Mutational analysis of an antibody Fv modelled against an ArsR family regulator

The target was an ArsR family transcriptional regulator from Euryarchaeota, possibly a single domain of it, with the sequence: MYFAIPDSAKDVLEALVEKDGISSRSIAEKINMPDRTVRYALKILKSRDLVIMKIILGDTRKRIYTVNREVLENDRKLYKSRL

The starting Fv, its heavy chain (HC) and light chain (LC) each numbered sequentially, was: VH: DVQLQESGPSLVKPSQTLSLTCSVTGDSIRFRRWSWIRKFPGNRLEYMGFVDYFGVAYYNPSLKSRISITRDTSKNQYYLDLNSVTTEDTATYYCANQSFSYWGQGTLVTVSA VL: DIVLTQSPATLSVTPGNSVSLSCRASQSVDIELHWYQQKSHESPRLLIKYASVRESGIPSRFSGSGSGTDFTLSINSVETEDFGMYFCQQGMVFPPTFGGGTKLEIK

Here is the predicted structure of the unmutated complex.
Amino acid sequence: MYFAIPDSAKDVLEALVEKDGISSRSIAEKINMPDRTVRYALKILKSRDLVIMKIILGDTRKRIYTVNREVLENDRKLYKSRL
Amino acid sequence: DVQLQESGPSLVKPSQTLSLTCSVTGDSIRFRRWSWIRKFPGNRLEYMGFVDYFGVAYYNPSLKSRISITRDTSKNQYYLDLNSVTTEDTATYYCANQSFSYWGQGTLVTVSA
Amino acid sequence: DIVLTQSPATLSVTPGNSVSLSCRASQSVDIELHWYQQKSHESPRLLIKYASVRESGIPSRFSGSGSGTDFTLSINSVETEDFGMYFCQQGMVFPPTFGGGTKLEIK
Repeated sequence: MYFAIPDSAKDVLEALVEKDGISSRSIAEKINMPDRTVRYALKILKSRDLVIMKIILGDTRKRIYTVNREVLENDRKLYKSRL
Repeated sequence: DVQLQESGPSLVKPSQTLSLTCSVTGDSIRFRRWSWIRKFPGNRLEYMGFVDYFGVAYYNPSLKSRISITRDTSKNQYYLDLNSVTTEDTATYYCANQSFSYWGQGTLVTVSA
Repeated sequence: DIVLTQSPATLSVTPGNSVSLSCRASQSVDIELHWYQQKSHESPRLLIKYASVRESGIPSRFSGSGSGTDFTLSINSVETEDFGMYFCQQGMVFPPTFGGGTKLEIK
């Protein structure tokens, strides 16, 4: 259940819901969170399949993160059905 | 900058419903989670619940049969309803964002006959 | 629910001295521990997030440390504006829970 993730992961997820497809550095800047805390949070979100990492090919091979909306939607449906 | 303001009655009779509004300015409530927290006499803080960016609410299990949190994105407001109140629900009620970096000023609600 | 135990309940200090406030969790909360200040008739003010990250606008005399179950808020050279209540809050397990607070008062 996505509401059962730690606060750091919740804050990162919220940032991606607001602006999808951005890098860990962009997340860190957006929500004033240290880079390593963002990476910690993204690891949790990836392990729960709540975000997807994509590699954009180029000189530096940038990594961006997107919300896995299918998984997030399924979690909401399961929670609502229990109510 | 983001600002939150609680509003509603300061006095509620036992068995009635406590209803509060949080008005948010400086940001849209649409893409964020928004919480209610209360502080009892004696400095005990209790997290009550939140409404998420899909309009789905999640509640502290201690309150789940009595509490409702909803939102209205067109008014940029979200709401607390607490049913069947008793004197034990007397507290200062705060609205806050997900990270608790922005809080409303708080509103004292007294429950008495 | 995770219980947070703050100590001491009251801390009397002369301005200019340094203090440490303790928060202990009933089970590991990793780094998901936050600190707030609340003065009389004011809303809580976030000081430290994720155990050690100072919130924007918070003076550098405030610092946080710890992980797991033991956490410390330190105030170096306490100023008169620092007196009030201090709360810790865990964000690891829903619902979030708060400690009982430490009152910082002038000696």

All structures were computed, and every effect on binding is a prediction drawn from them rather than a measurement.

Trial 1. HC Y58G removed a CDR-H2 ring that lay against target Tyr2, Phe3 and Tyr79. Relative to the starting design, predicted binding was essentially unchanged, and the mutation was not kept. Glycine only grazed Tyr79, while HC Arg33 gained a hydrogen bond to target Tyr2. Either the ring contributed little or the new bond offset its loss.

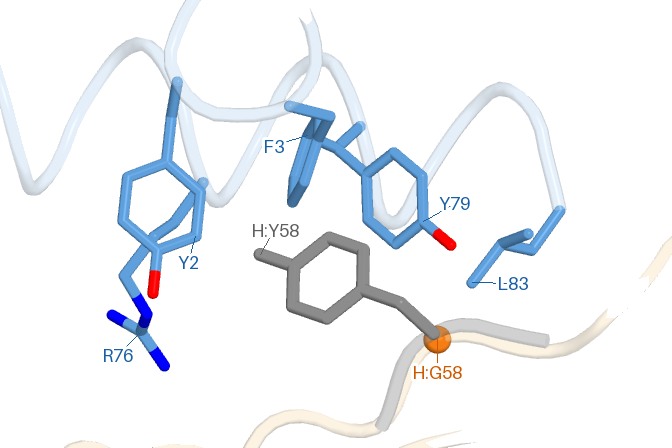
HC Y58G with target Tyr2, Phe3, Arg76, Tyr79 and Leu83; in the close-ups the old side chain is gray, the new one orange and the target's residues blue. These views use one predicted model apiece and draw its polar contacts as dashes; only those that persist from model to model count as bonds in the text.

Trial 2. HC Y58R replaced the same ring, which touched target Tyr2, Phe3 and Tyr79, with a long cationic side chain. This form was predicted to perform worse than the running best and was dropped. Arginine met Phe3 and hydrogen-bonded to its backbone, but LC Met92 lost target Pro6 and LC Phe94 lost Phe3. Since glycine had been tolerated, disturbance of these neighbours was a likelier cause than the missing ring.

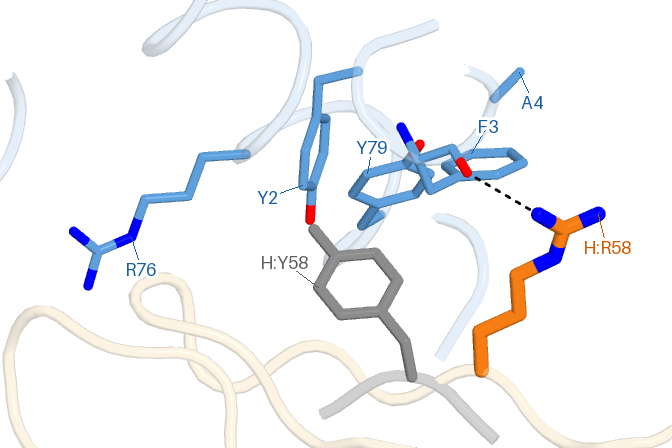
HC Y58R with target Tyr2, Phe3, Ala4, Arg76 and Tyr79.

Trial 3. HC A57I enlarged a CDR-H2 residue that made only glancing contact with target Tyr79. Modelled binding held steady, and alanine was retained. Isoleucine reached Tyr79 no better, so its extra bulk apparently found no surface to bury.

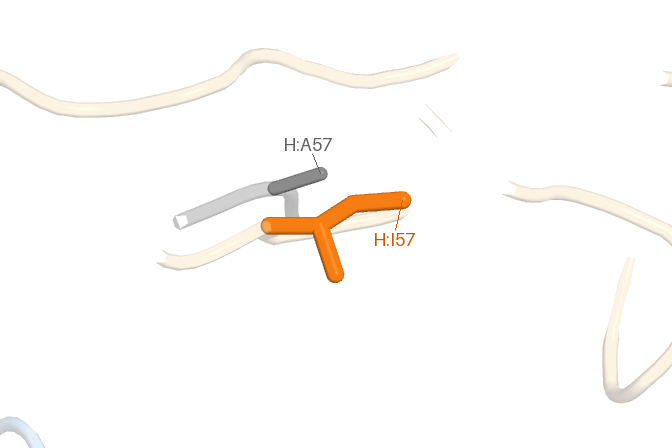
HC A57I, with no target residue near enough to be drawn.

Trial 4. HC Y53G deleted a CDR-H2 side chain resting on target Val17. The mutation was expected to leave affinity intact and was not adopted. Glycine made no lasting contact with the target, which suggested that the tyrosine had been adding little.

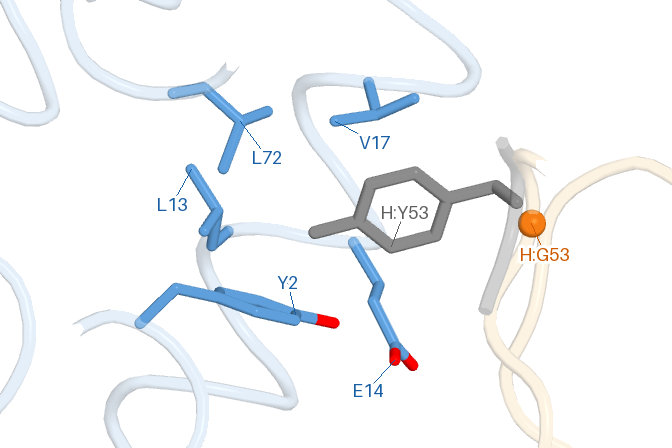
HC Y53G with target Tyr2, Leu13, Glu14, Val17 and Leu72.

Trial 5. LC P96K altered a CDR-L3 proline that had no stable contact with the target. Predicted binding improved, and this design became the running best. Lys96 formed a salt bridge with target Asp7. The gain probably came from giving that carboxylate, already hydrogen-bonded by LC His34 and Gln89 in the starting design, a positively charged partner.

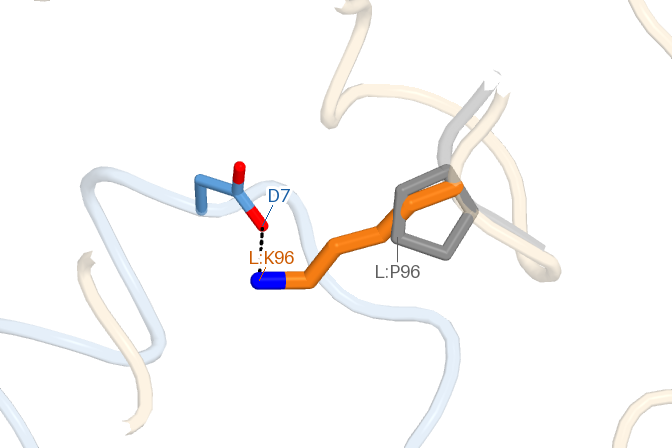
LC P96K with target Asp7.

Trial 6. LC E32H changed a CDR-L1 glutamate that lay against target Pro6 and Ser8 and hydrogen-bonded to Ser8, Tyr40 and the backbone of Asp7 and Ser8. In the model this form performed far worse than the running best, and it was discarded. Histidine touched Pro6, Ser8 and Tyr40 and kept a bond to Ser8, but lost the backbone bonds and the bond to Tyr40. LC Asp30 also left Tyr40, and HC Asp52 lost its bond to target Tyr2. A carboxylate is well suited to accepting hydrogen bonds from backbone amides, a role the imidazole apparently could not fill.

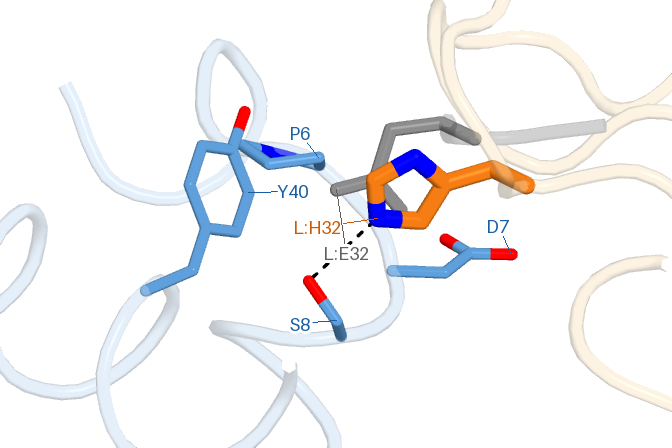
LC E32H with target Pro6, Asp7, Ser8 and Tyr40.

Trial 7. HC F100L shrank a CDR-H3 residue that had no persistent contact with the target. Computed binding stayed level, and the running best stood. Leucine likewise remained out of reach, and the loss of contact between HC Val56 and target Lys80 carried no evident cost.

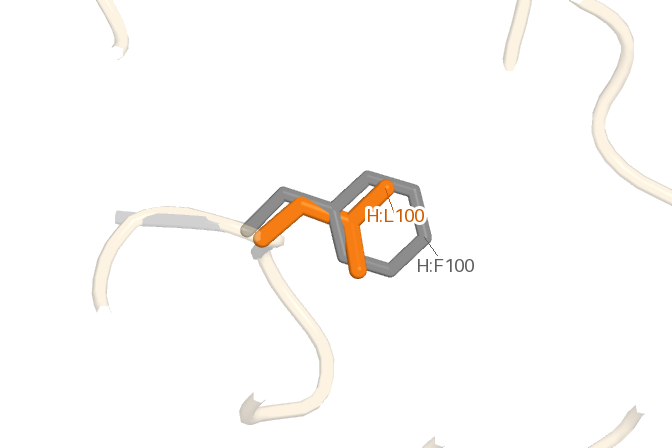
HC F100L, with no target residue within drawing range.

Trial 8. LC I31P placed proline at a CDR-L1 position that leaned on target Tyr40. It was expected to lower affinity and was rejected. Proline still touched Tyr40, but LC Asp30 lost its hydrogen bond to that residue. The HC contacts also shifted: Arg32 no longer rested on target Glu14 and Asp52 lost its bond to Tyr2, while Arg33 and Phe50 gained contacts. Proline restricts the backbone and lacks an amide hydrogen, so it may have unsettled the loop carrying LC Asp30 and Glu32.

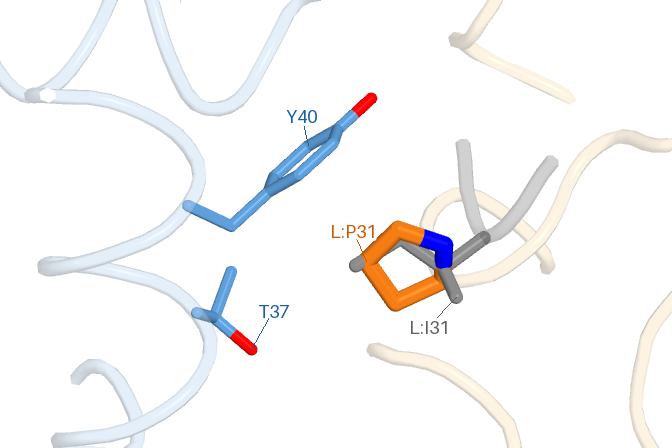
LC I31P with target Thr37 and Tyr40.

Trial 9. HC Y53V substituted a short, branched side chain for the tyrosine on target Val17. Relative to the running best, predicted binding persisted unchanged, and tyrosine stayed. Valine touched target Glu14 instead, and HC Arg33 gained a salt bridge to Asp11 as some hydrogen bonds elsewhere lapsed. As with glycine, the tyrosine seemed dispensable.

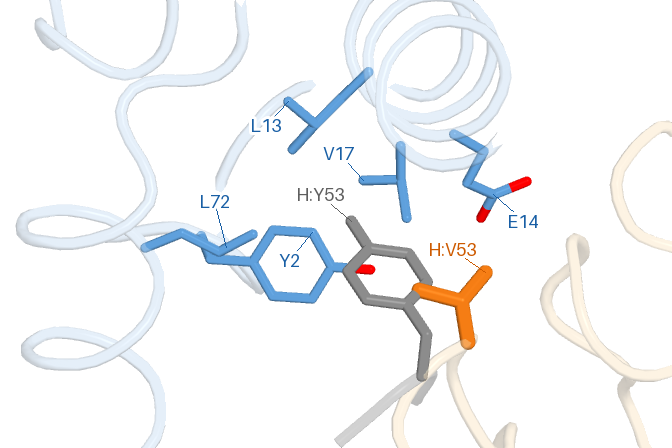
HC Y53V with target Tyr2, Leu13, Glu14, Val17 and Leu72.

Trial 10. HC F31Y+F54W was combined with LC D30N+F94D. Beforehand, HC Phe31 in CDR-H1 touched target Val17, HC Phe54 in CDR-H2 covered Leu72 and Arg76, LC Asp30 in CDR-L1 hydrogen-bonded to Tyr40, and LC Phe94 in CDR-L3 met Phe3. This form was predicted to perform on a par with the running best, and none of it was carried forward. HC Tyr31 lay on Glu18, and HC Trp54 kept the old contacts while adding a backbone hydrogen bond to Arg76. LC Asn30 touched Tyr40 without bonding to it, and LC Asp94 formed a salt bridge with target Lys10 but sat near the like-charged Asp7. Gains and losses may have cancelled, although the individual effects could not be separated.

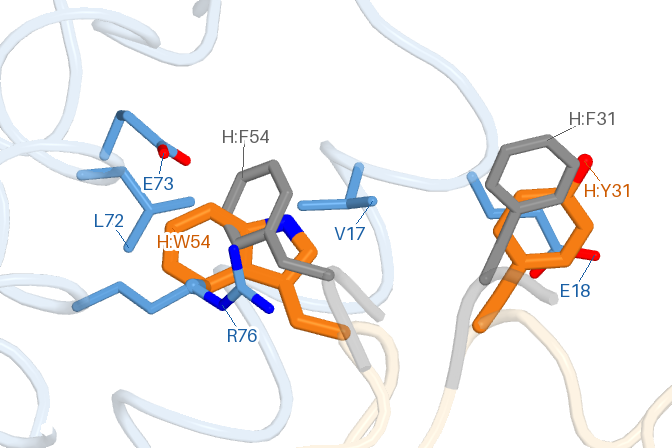
HC F31Y+F54W with target Val17, Glu18, Leu72, Glu73 and Arg76.

Trial 11. HC D52N+Y53F+F54S+V56I remodelled CDR-H2. Asp52 had hydrogen-bonded to target Tyr2, Tyr53 had touched Val17, Phe54 had covered Leu72 and Arg76, and Val56 had met Arg76 and Lys80. Modelled binding improved, and the whole set entered the running best. Phe53 settled among target Tyr2, Leu13, Glu14, Val17 and Leu72, and Ile56 extended its reach to Tyr79. Asn52 rested against Tyr2, Ser54 made no lasting contact, and HC Arg33 gained salt bridges to target Asp7 and Asp11. Losing the hydroxyl at 53 and the bulk at 54 may have let the ring enter a largely nonpolar patch, but no single mutation could be credited.

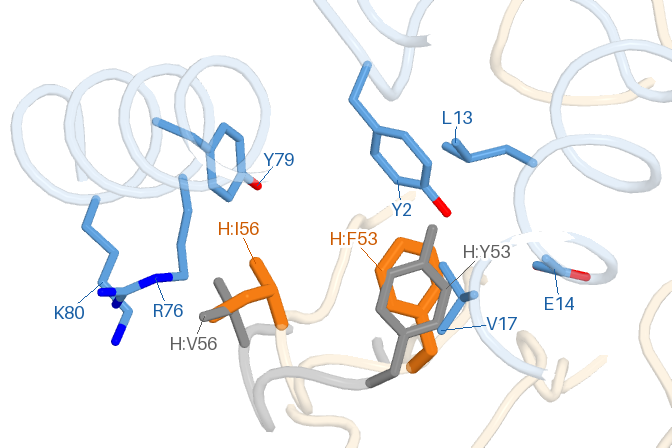
HC Y53F+V56I with target Tyr2, Leu13, Glu14, Val17, Arg76, Tyr79 and Lys80.

Trial 12. HC R32K exchanged a CDR-H1 arginine that lay against target Glu14, formed a salt bridge with Glu18 and sat near the like-charged Lys30. Affinity was expected to remain intact, and arginine was kept. Lysine only brushed the two glutamates. The lost salt bridge may have been balanced by reduced repulsion from Lys30.

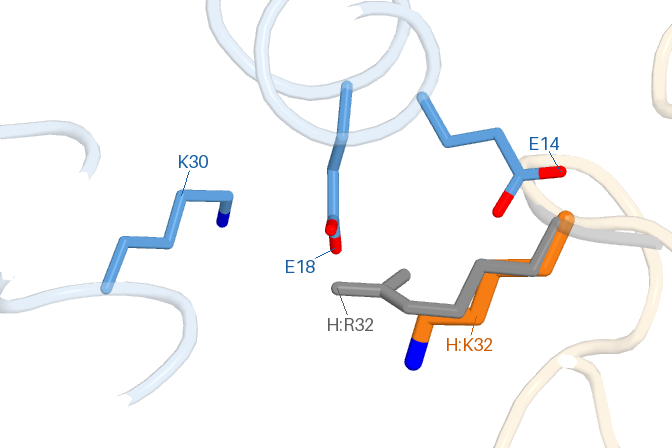
HC R32K with target Glu14, Glu18 and Lys30.

Trial 13. HC Y58R was tested again, now in the remodelled CDR-H2, where the tyrosine still touched target Tyr2, Phe3 and Tyr79. Predicted binding was about equal to that of the running best, which was retained. Arginine again engaged Phe3 and its backbone, and LC Phe94 again lost Phe3. This time, however, LC Met92 kept target Pro6, HC Phe50 gained Phe3 and HC Ser54 reached Arg76. The cost seen in trial 2 therefore appeared to depend on the surrounding residues.

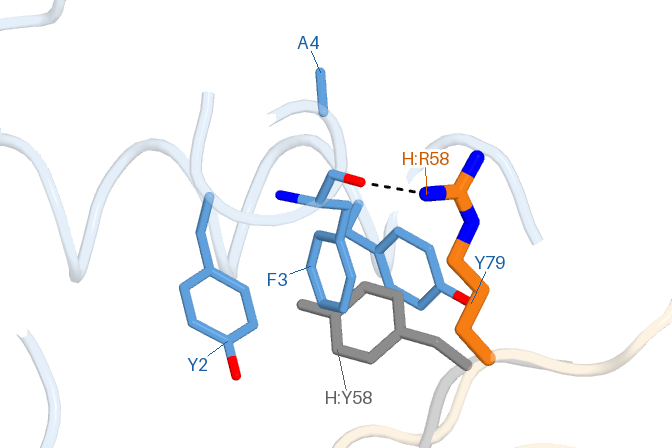
HC Y58R with target Tyr2, Phe3, Ala4 and Tyr79.

Trial 14. LC M92Y introduced a ring at a CDR-L3 position in contact with target Pro6. The modelled form performed much like the running best and was not taken further. Tyrosine kept that contact, and HC Arg32 gained a hydrogen bond to the backbone of target Glu14. Either side chain seemed adequate to cover the proline.

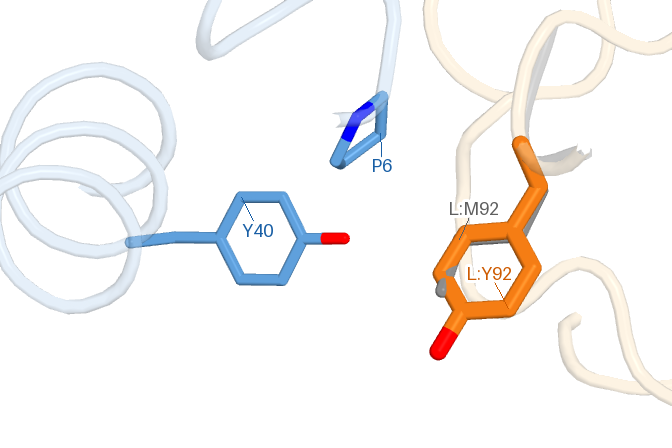
LC M92Y with target Pro6 and Tyr40.

Trial 15. LC E32I put a nonpolar residue in place of the glutamate that touched target Pro6 and hydrogen-bonded to the side chain and backbone of Ser8. Predicted binding deteriorated, and glutamate was retained. Isoleucine only skimmed Asp7 and Ser8, LC Asp30 lost its bond to target Tyr40, and HC Ile56 lost Tyr79. Both replacements at LC 32 had thus removed the backbone bonding and disturbed Asp30, which pointed to a specific need for the carboxylate.

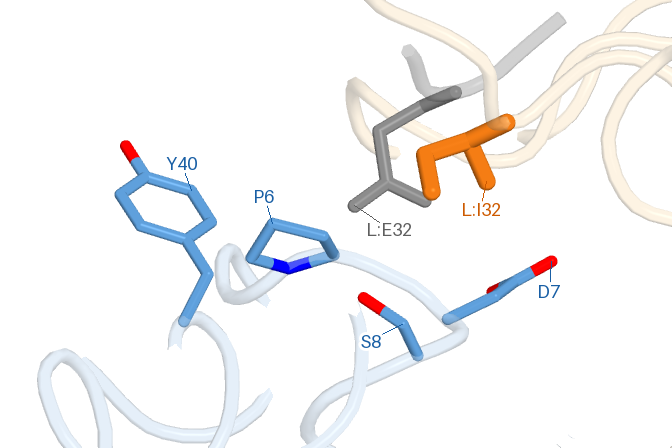
LC E32I with target Pro6, Asp7, Ser8 and Tyr40.

Trial 16. LC F94D, this time on its own, replaced the CDR-L3 ring lying against target Phe3. It was expected to raise affinity and joined the running best. Asp94 formed a salt bridge with target Lys10, while HC Phe50 and Ile56 took up contact with Phe3. These gains apparently outweighed some lost contacts at HC Phe53 and Tyr58 and the nearness of target Asp7, whose charge LC Lys96 and HC Arg33 may have offset. In trial 10, the accompanying mutations or the older CDR-H2 could have masked the benefit.

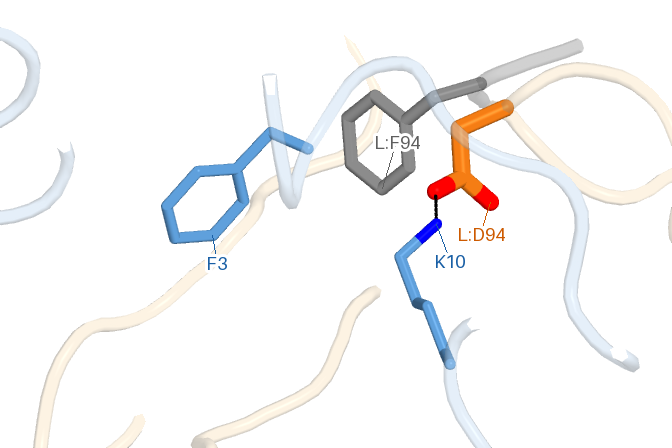
LC F94D with target Phe3 and Lys10.

The best design overall carried HC D52N+Y53F+F54S+V56I and LC F94D+P96K. It was predicted to bind far better than the starting design, and its interface was modelled with confidence.

Its sequence was: VH: DVQLQESGPSLVKPSQTLSLTCSVTGDSIRFRRWSWIRKFPGNRLEYMGFVNFSGIAYYNPSLKSRISITRDTSKNQYYLDLNSVTTEDTATYYCANQSFSYWGQGTLVTVSA VL: DIVLTQSPATLSVTPGNSVSLSCRASQSVDIELHWYQQKSHESPRLLIKYASVRESGIPSRFSGSGSGTDFTLSINSVETEDFGMYFCQQGMVDPKTFGGGTKLEIK

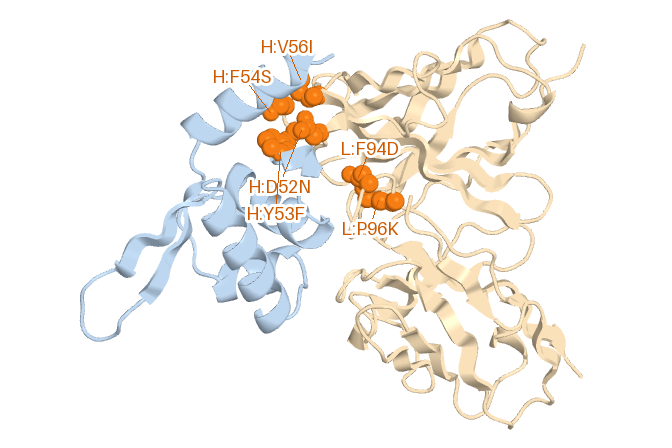
The whole final complex, with the target in pale blue, the binder in pale orange and the side chains that differ from the start as orange spheres.

Taken together, the predictions favoured charge complementarity along the target's stretch from Asp7 to Glu14: lysine at LC 96 for Asp7 and aspartate at LC 94 for Lys10, alongside HC Arg33 bridging Asp7, Asp11 and Glu14. They also favoured glutamate at LC 32, bonded to Ser8 and its backbone, with LC Asp30 holding target Tyr40. In CDR-H2 they favoured, as a set, phenylalanine at HC 53 against target Tyr2, Val17 and Leu72, isoleucine at HC 56 against Phe3, Arg76, Tyr79 and Lys80, and asparagine and serine at HC 52 and 54. HC Phe50 and LC Tyr50 also made extensive contact but, like HC Arg33, were never varied. HC 32, 57 and 100 and LC 92 tolerated the substitutions tried without benefit. The models argued against histidine or isoleucine at LC 32, proline at LC 31 and, with the original CDR-H2, arginine at HC 58.